The target was a bacterial class I cytochrome c.

Target sequence: MKRSAVWLVPWLLVGLIVGCGPTETANPPSSTPSSNKPVVVNIAAGRALFQHVCAYCHGSQGQGGVRMGAPALWGPSGVIKGSSYDNQAALAGFIQQYMPLEAVNGVNPGSLTTSQANNVAAYILQQNK

Starting binder sequence: DEFEKKARELIKKFKKALKGPGGPDSPAVRAAVAEARKFAKENKDREEAYEVLSEILKLMIKA

Backbone model:
């Protein structure tokens, strides 16, 4: 008579989670935006991308003022030379994060790869020499 | 007008954020830029909204 189907074996096993890796713990590239690493750039590719996308606002000669109040990028009124962004890492990071301001020729804001941003930055820095 | 008032508020908010801790890389500066970008998208028929965003970014470069 009477079947009890009670399957209660509460066993608390608070596992000791032995953290693995006492050494390589989280040398994650955590989100640090600055990079001082040397980069390989292709300035010809940077020039081509600049003319395809950036020139829409900044002008093919980097003179600025074509659209959206875009500043000059080199020449007498250029805003890059002497700024905190007058270096490869800072300029490439700025370009990748903020440019273009709106979609241009199928290139959406924020869509440039790290390589593309570095190439364009190198081109712009070359023009400021 | 309301557009110009908002534009001035965005620039003021950005300048305040830029003076704060962390400078141009701070979360406050990034949030202010994002707000200005949203304003430009909401007013895409007025190039002046993108000019506000351009001015903000130019101020960041000169900081």
């Amino acid at each position: 008579m009477k079947r009890s189907a009670v399957w209660l074996v509460p066993w608390l096993l608070v596992g000791l989670i032995v953290g693995c890796g006492p050494t390589e713990t989280a040398n994650p590239p955590s989100s640090t935006p600055s990079s001082n690493k040397p980069v390989v750039v292709n300035i010809a590719a940077g020039r081509a991308l600049f003319q395809h996308v950036c020139a829409y606002c900044h002008g093919s000669q980097g003179q600025g003022g074509v659209r959206m109040g875009a500043p000059a990028l080199w020449g007498p009124s250029g805003v890059i030379k002497g700024s905190s962004y007058d270096n490869q890492a800072a300029l490439a990071g700025f370009i990748q994060q903020y440019m273009p301001l709106e979609a241009v020729n199928g290139v959406n804001p924020g869509s440039l790869t790290t390589s593309q941003a570095n190439n364009v930055a190198a081109y712009i820095l070359q023009q400021n020499k | 007008d309301e557009f110009e008032k908002k534009a001035r508020e965005l620039i003021k908010k950005f300048k305040k954020a830029l003076k704060g801790p962390g400078g141009p890389d701070s979360p406050a500066v990034r949030a202010a830029v994002a707000e200005a970008r949203k304003f430009a998208k909401e007013n895409k028929d007025r190039e002046e909204a993108y000019e506000v965003l351009s001015e903000i970014l130019k101020l960041m470069i000169k900081a």

All structures and effects on binding described here were computed, and none has been tested experimentally.

## Design 1

The mutations p.Phe39Trp + p.Lys58Thr replaced binder Phe39, a helix 2 residue without persistent target contact, and Lys58, which grazed target Pro71 from helix 3. The pair was predicted to be beneficial and became the parent. Trp39 stayed off the interface, while Thr58 brushed target Pro71 and Val79. Binder Ile61 gained contact with target Ile80, and Lys62 with Val79, suggesting a closer fit that could not be assigned to either mutation.

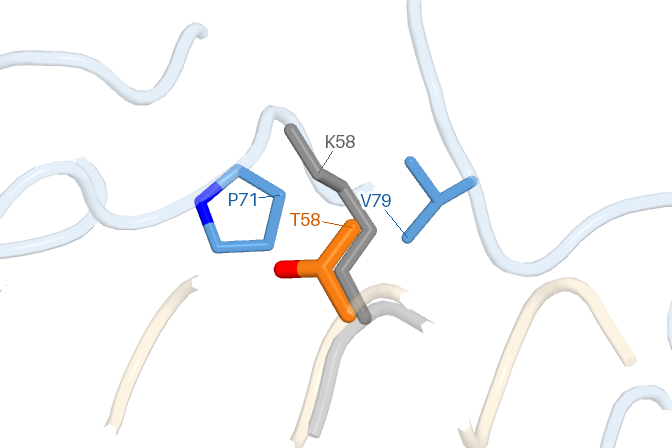
Binder p.Lys58Thr near target Pro71 and Val79, with the old side chain gray, the new one orange and target residues blue. The close-ups each come from a single predicted structure, whose polar contacts are dashed; only those that persist from model to model count as bonds in the text.

## Design 2

In p.Ile61Gln, the helix 3 isoleucine resting against target Val79, Ile80, Tyr85 and Phe94 became polar. The predicted effect was strongly deleterious. Gln61 retained only Tyr85 and Phe94. Binder Ser54 gained a hydrogen bond to the target Gly69 backbone, but Arg37 lost its bond to Leu101. An amide probably suited this hydrophobic patch poorly.

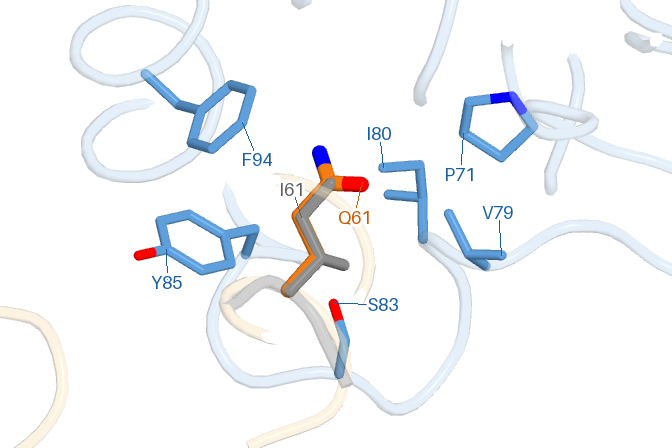
Binder p.Ile61Gln beside target Val79, Ile80, Tyr85 and Phe94.

## Design 3

The p.Lys5Arg mutation altered a helix 1 residue away from the interface. It was predicted to be neutral. Arg5 preserved the charge and likewise did not engage the target.

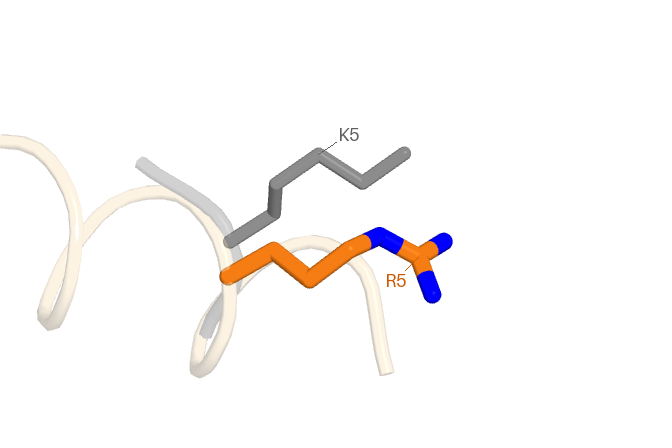
Binder p.Lys5Arg, with no target residue nearby.

## Design 4

Of the residues replaced in p.Ala7Gly + p.Ala31Glu + p.Lys41Glu + p.Met60Lys, only Met60, in helix 3, had steadily touched the target, at Phe94 and Tyr98. A beneficial effect was predicted, and this design became the parent. Lys60 gave up Phe94, kept Tyr98 and hydrogen-bonded to target Tyr85. Lysine can lay its aliphatic stem against a ring while its amine reaches a hydroxyl. This plausibly helped, although the other mutations, still outside the interface, may have contributed.

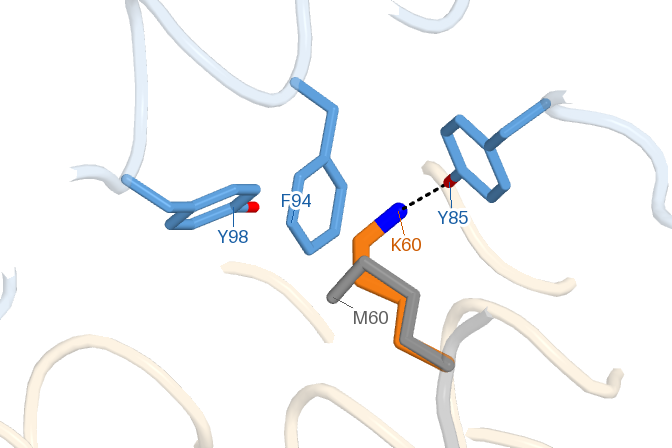
Binder p.Met60Lys near target Tyr85, Phe94 and Tyr98.

## Design 5

Helix 3 received p.Leu57Gly + p.Thr58Pro + p.Lys60Ile + p.Ile61Val. Leu57 had lain against target Phe94 and Tyr98, Thr58 had skimmed Pro71 and Val79, Lys60 had engaged Tyr85 and Tyr98, and Ile61 had occupied the hydrophobic patch. The set was predicted to be severely deleterious. No reliable binding mode emerged. Glycine and proline may have destabilized the helix while the smaller side chains removed packing surface.

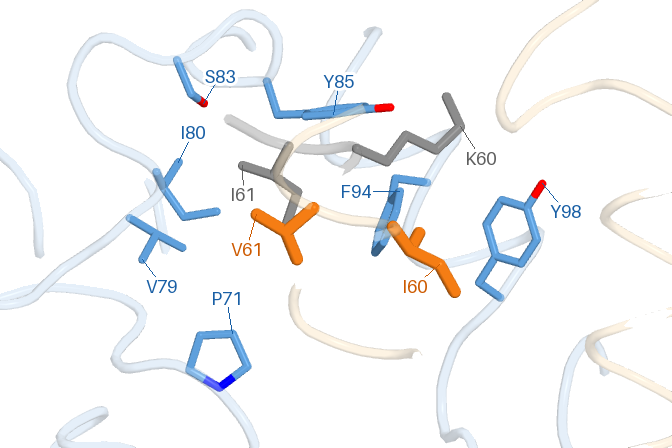
Binder p.Ile61Val and p.Lys60Ile near target Val79, Ile80, Tyr85, Phe94 and Tyr98.

## Design 6

With p.Glu35Asp, a helix 2 side chain lacking stable target contact was shortened. The prediction was neutral. Asp35 kept the negative charge and remained outside the interface.

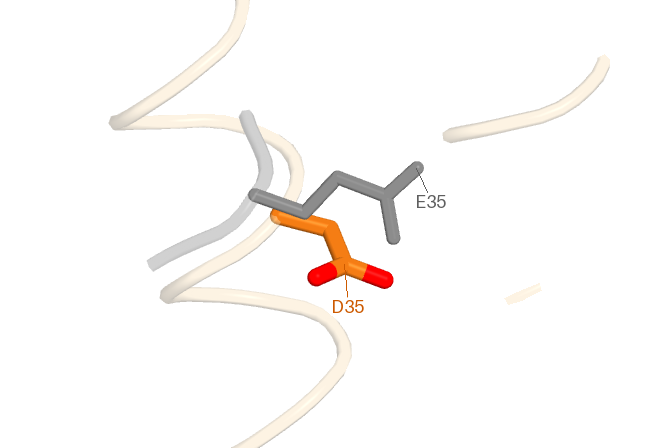
Binder p.Glu35Asp, with no target residue in range.

## Design 7

This design carried p.Arg30Pro + p.Glu35Asp + p.Lys44Arg + p.Lys60Ile. Arg30, in helix 2, had grazed target Gln97, and Lys60 had engaged Tyr85 and Tyr98; Glu35 and loop residue Lys44 had no lasting contacts. The combination was predicted to be deleterious. Pro30 lost Gln97, and Ile60 touched Tyr85 without the hydrogen bond or the Tyr98 contact. Either these losses or helix strain from proline could have been responsible.

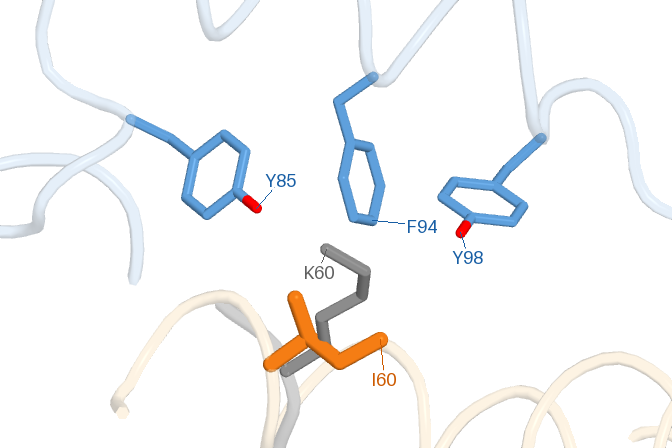
Binder p.Lys60Ile beside target Tyr85, Phe94 and Tyr98.

## Design 8

Alone, p.Lys60Phe replaced the lysine linking target Tyr85 and Tyr98. It was predicted to be strongly deleterious. Phe60 still met Tyr98 but could not supply the hydrogen bond to Tyr85, suggesting that a flexible donor suited this position better than a rigid ring.

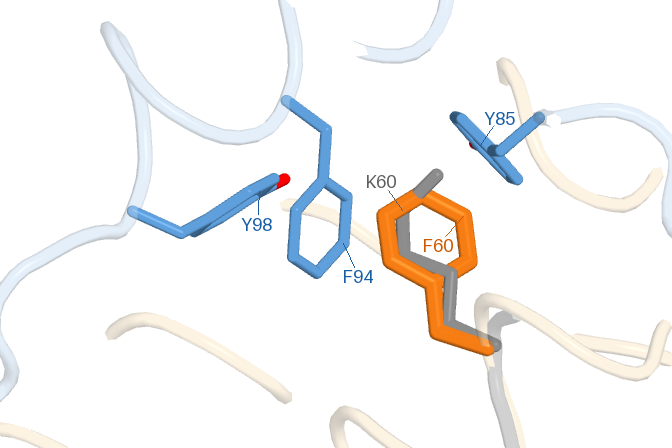
Binder p.Lys60Phe among target Tyr85, Phe94 and Tyr98.

## Design 9

The mutations were p.Arg30Ser + p.Glu51Gly + p.Ser54Val + p.Lys62Leu. Arg30 had brushed target Gln97. Along helix 3, Glu51 had leaned on target Met68, Ser54 had hydrogen-bonded to its backbone, and Lys62 had touched Val79. A large deleterious effect was predicted. Ser30 lost its contact, Gly51 only skimmed Met68, Val54 met it without a hydrogen bond, and Leu62 kept Val79. Binder Arg37 also lost target Leu101, and Lys60 lost Tyr98. A looser hold on the Met68 loop probably contributed.

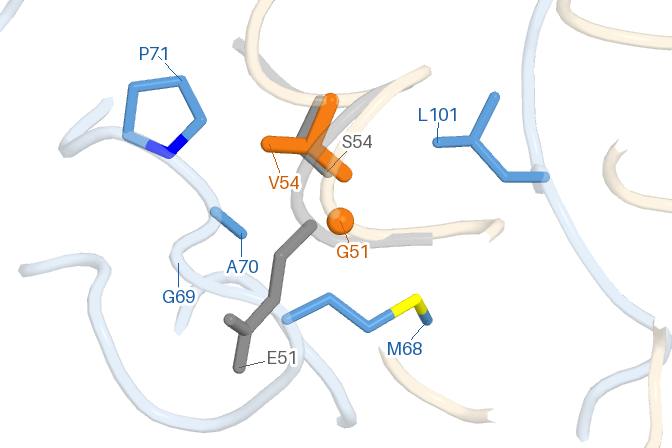
Binder p.Ser54Val and p.Glu51Gly near target Met68, Gly69 and Leu101.

## Design 10

In p.Thr58Tyr + p.Ile61Met, Thr58 had lightly touched target Pro71 and Val79, and Ile61 had contacted Val79, Ile80, Tyr85 and Phe94. Together they were predicted to be highly deleterious. Tyr58 settled against Val79, but both Met61 and binder Lys62 lost that residue. The ring may have displaced its neighbors, or methionine may have fitted less well than branched isoleucine.

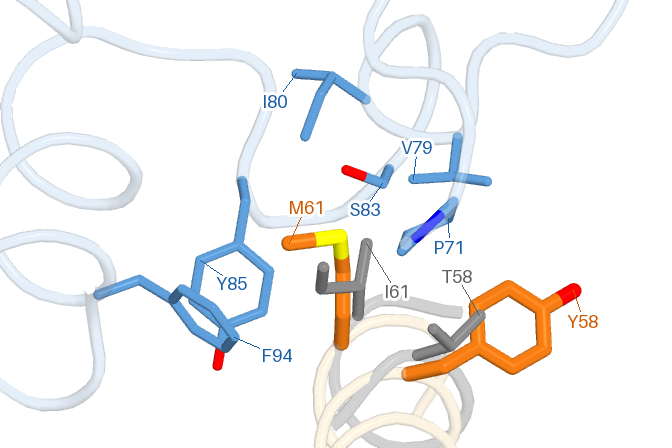
Binder p.Ile61Met and p.Thr58Tyr near target Pro71, Val79, Ile80, Tyr85 and Phe94.

## Design 11

The p.Asp1Ser mutation removed a negative charge at the binder's N-terminus, outside the interface. It was predicted to be beneficial and was carried forward in the new parent. Ser1 formed no persistent target contact either, so the contacts did not explain the gain.

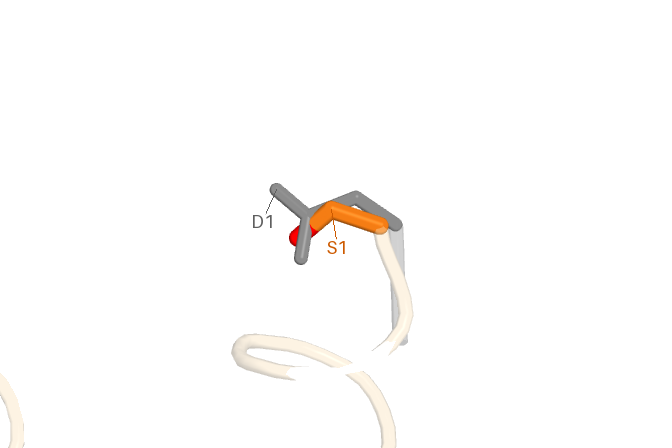
Binder p.Asp1Ser, with no target residue close by.

## Design 12

Larger rings entered helix 3 through p.Leu53Tyr + p.Ile61Trp, where Leu53 had touched target Leu101 and Ile61 the hydrophobic patch. The prediction was strongly deleterious. Tyr53 kept Leu101, while Trp61 retained the patch, reached target Leu91 and hydrogen-bonded to the Val79 backbone. However, binder Arg37 and Lys60 lost their bonds to Tyr98 and Tyr85, respectively, and Leu57 lost Phe94. The added bulk apparently disturbed the surrounding fit.

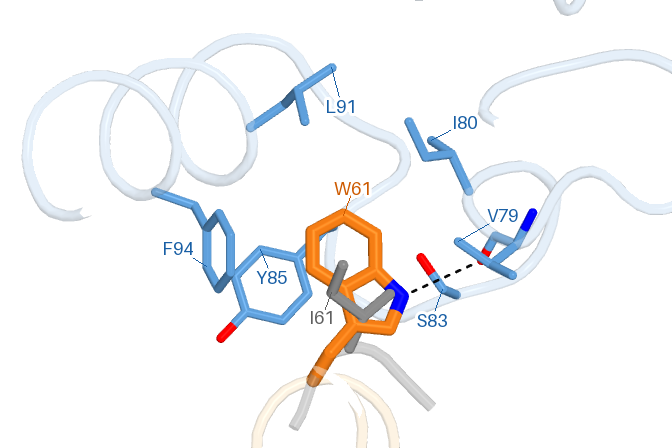
Binder p.Ile61Trp among target Val79, Ile80, Tyr85, Leu91 and Phe94.

## Design 13

The pair p.Glu35Asp + p.Lys44Arg changed residues without stable target contacts. Its predicted effect was neutral. Asp35 remained uninvolved, and Arg44 only grazed target Glu102. This pointed to Pro30 or Ile60 as the likelier liability in design 7.

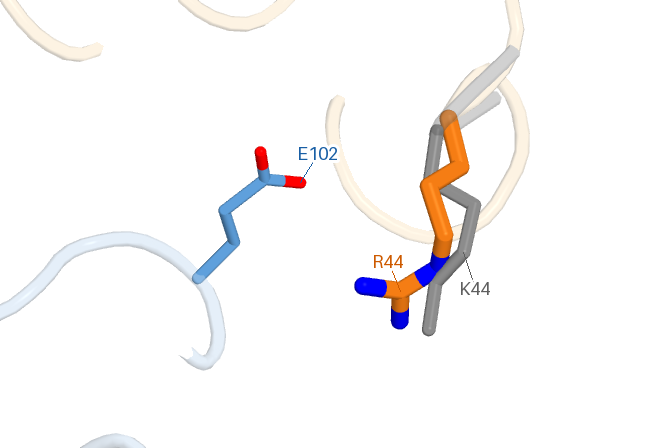
Binder p.Lys44Arg near target Glu102.

## Design 14

This design combined p.Tyr50Lys + p.Thr58Tyr + p.Lys60Leu + p.Ile61Met. Tyr50, in helix 3, had spanned target Met68, Leu101 and Glu102; the others had contacted the surface formed by Pro71, the hydrophobic patch and Tyr98. The mutations were predicted to be strongly deleterious. Lys50 kept Met68 and formed a salt bridge with Glu102 but lost Leu101, which binder Leu57 picked up. Tyr58 met Pro71, Leu60 traded the Tyr85 bond for Phe94, and Met61 lost Val79 and Ile80. Binder Glu47 and Lys62 also disengaged. The scattered losses evidently outweighed the new contacts.

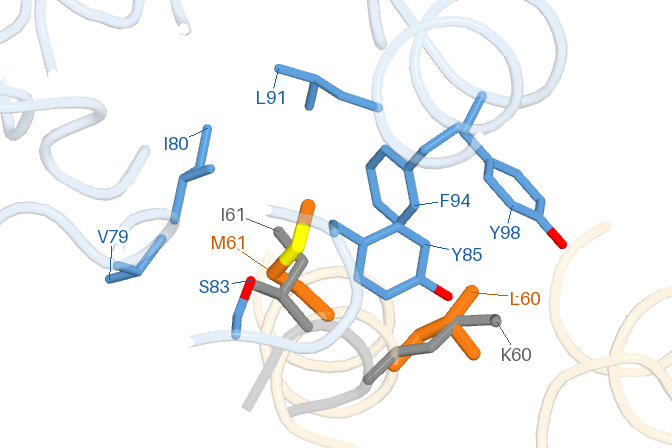
Binder p.Ile61Met and p.Lys60Leu near target Val79, Ile80, Tyr85, Phe94 and Tyr98.

## Design 15

The set p.Val33Trp + p.Arg37Phe + p.Tyr50Met + p.Lys60Glu involved both interface helices. In helix 2, Val33 had touched target Tyr98, and Arg37 had hydrogen-bonded to the Tyr98 and Leu101 backbones. Tyr50 had contacted Met68, Leu101 and Glu102, and Lys60 had engaged Tyr85 and Tyr98. A severely deleterious effect was predicted. The binder found no dependable placement, perhaps because hydrogen-bond donors were removed as bulk was added near Tyr98.

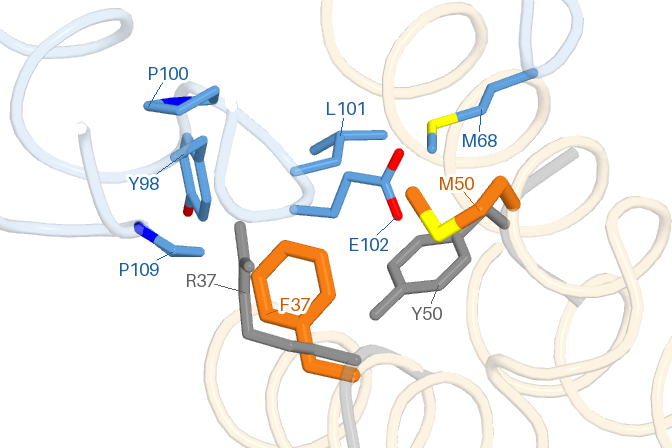
Binder p.Arg37Phe and p.Tyr50Met, overlaid on the parent's pose, near target Met68, Tyr98, Leu101 and Glu102.

## Design 16

Near the C-terminus, p.Lys62Phe replaced a lysine resting on target Val79. It was predicted to be deleterious. Phe62 kept that contact, but binder Ile61 lost target Ile80, suggesting that the ring shifted the end of the helix.

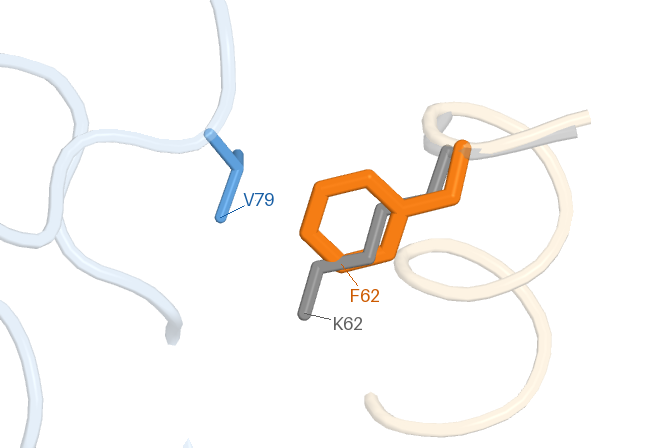
Binder p.Lys62Phe beside target Val79.

## Design 17

Neither residue replaced in p.Lys44Arg + p.Glu55Tyr had consistently touched the target. The pair was predicted to be neutral. Arg44 and Tyr55 also stayed clear, although position 55 lay in the main binding helix.

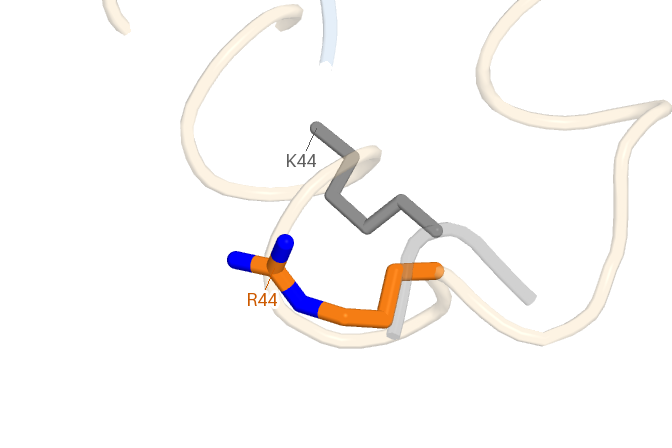
Binder p.Lys44Arg, with no target residue near enough to draw.

## Design 18

In p.Arg37Met + p.Tyr50Pro, Arg37 had bonded to the target Tyr98 and Leu101 backbones, and Tyr50 had covered Met68, Leu101 and Glu102. The predicted effect was large and deleterious. Met37 merely lay against Tyr98, Pro50 kept only Met68, and binder Glu47 lost its hold on Met68. Methionine could not replace the hydrogen bonds, and proline may have distorted helix 3.

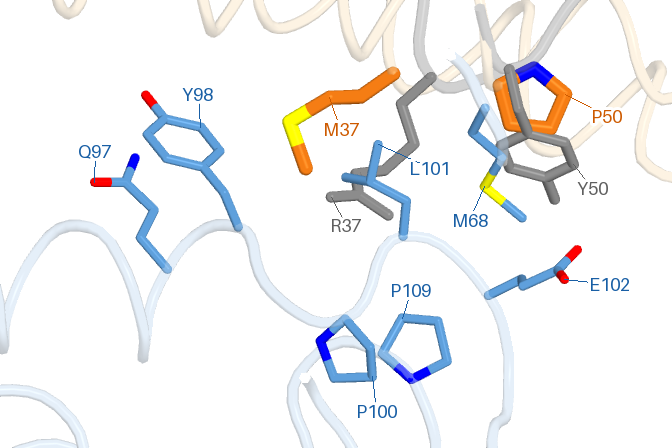
Binder p.Arg37Met and p.Tyr50Pro near target Met68, Tyr98, Leu101 and Glu102.

## Final design and target preferences

Design 11 was the best overall and was predicted to be far better than the starting binder. It carried p.Asp1Ser + p.Ala7Gly + p.Ala31Glu + p.Phe39Trp + p.Lys41Glu + p.Lys58Thr + p.Met60Lys.

Final binder sequence: SEFEKKGRELIKKFKKALKGPGGPDSPAVREAVAEARKWAEENKDREEAYEVLSEILTLKIKA

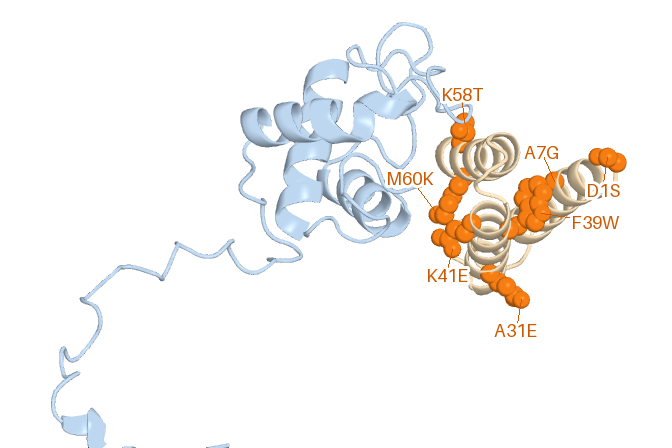
The final complex, with the target pale blue, the binder pale orange and side chains differing from the start as orange spheres.

The predictions favored aliphatic side chains on the target's hydrophobic surface: binder Ile61 against Val79, Ile80, Tyr85 and Phe94, Leu57 against Phe94 and Tyr98, Val33 against Tyr98, and Leu53 against Leu101. Binder Tyr50 supplied a broad ring across target Met68, Leu101 and Glu102, while Glu51 flanked Met68 and Lys62 flanked Val79.

Hydrogen bonds complemented this packing. The favored arrangement placed binder Arg37 at the target Tyr98 and Leu101 backbones, Glu47 and Ser54 at the Met68 backbone, and a long, flexible donor, Lys60, at Tyr85.

Single mutations argued against glutamine at binder position 61 and phenylalanine at 60 or 62. Less directly, combined mutations disfavored proline or glycine at contacting helical positions, larger rings at 33, 53, 58 or 61, and nonpolar replacements for Arg37 or Ser54.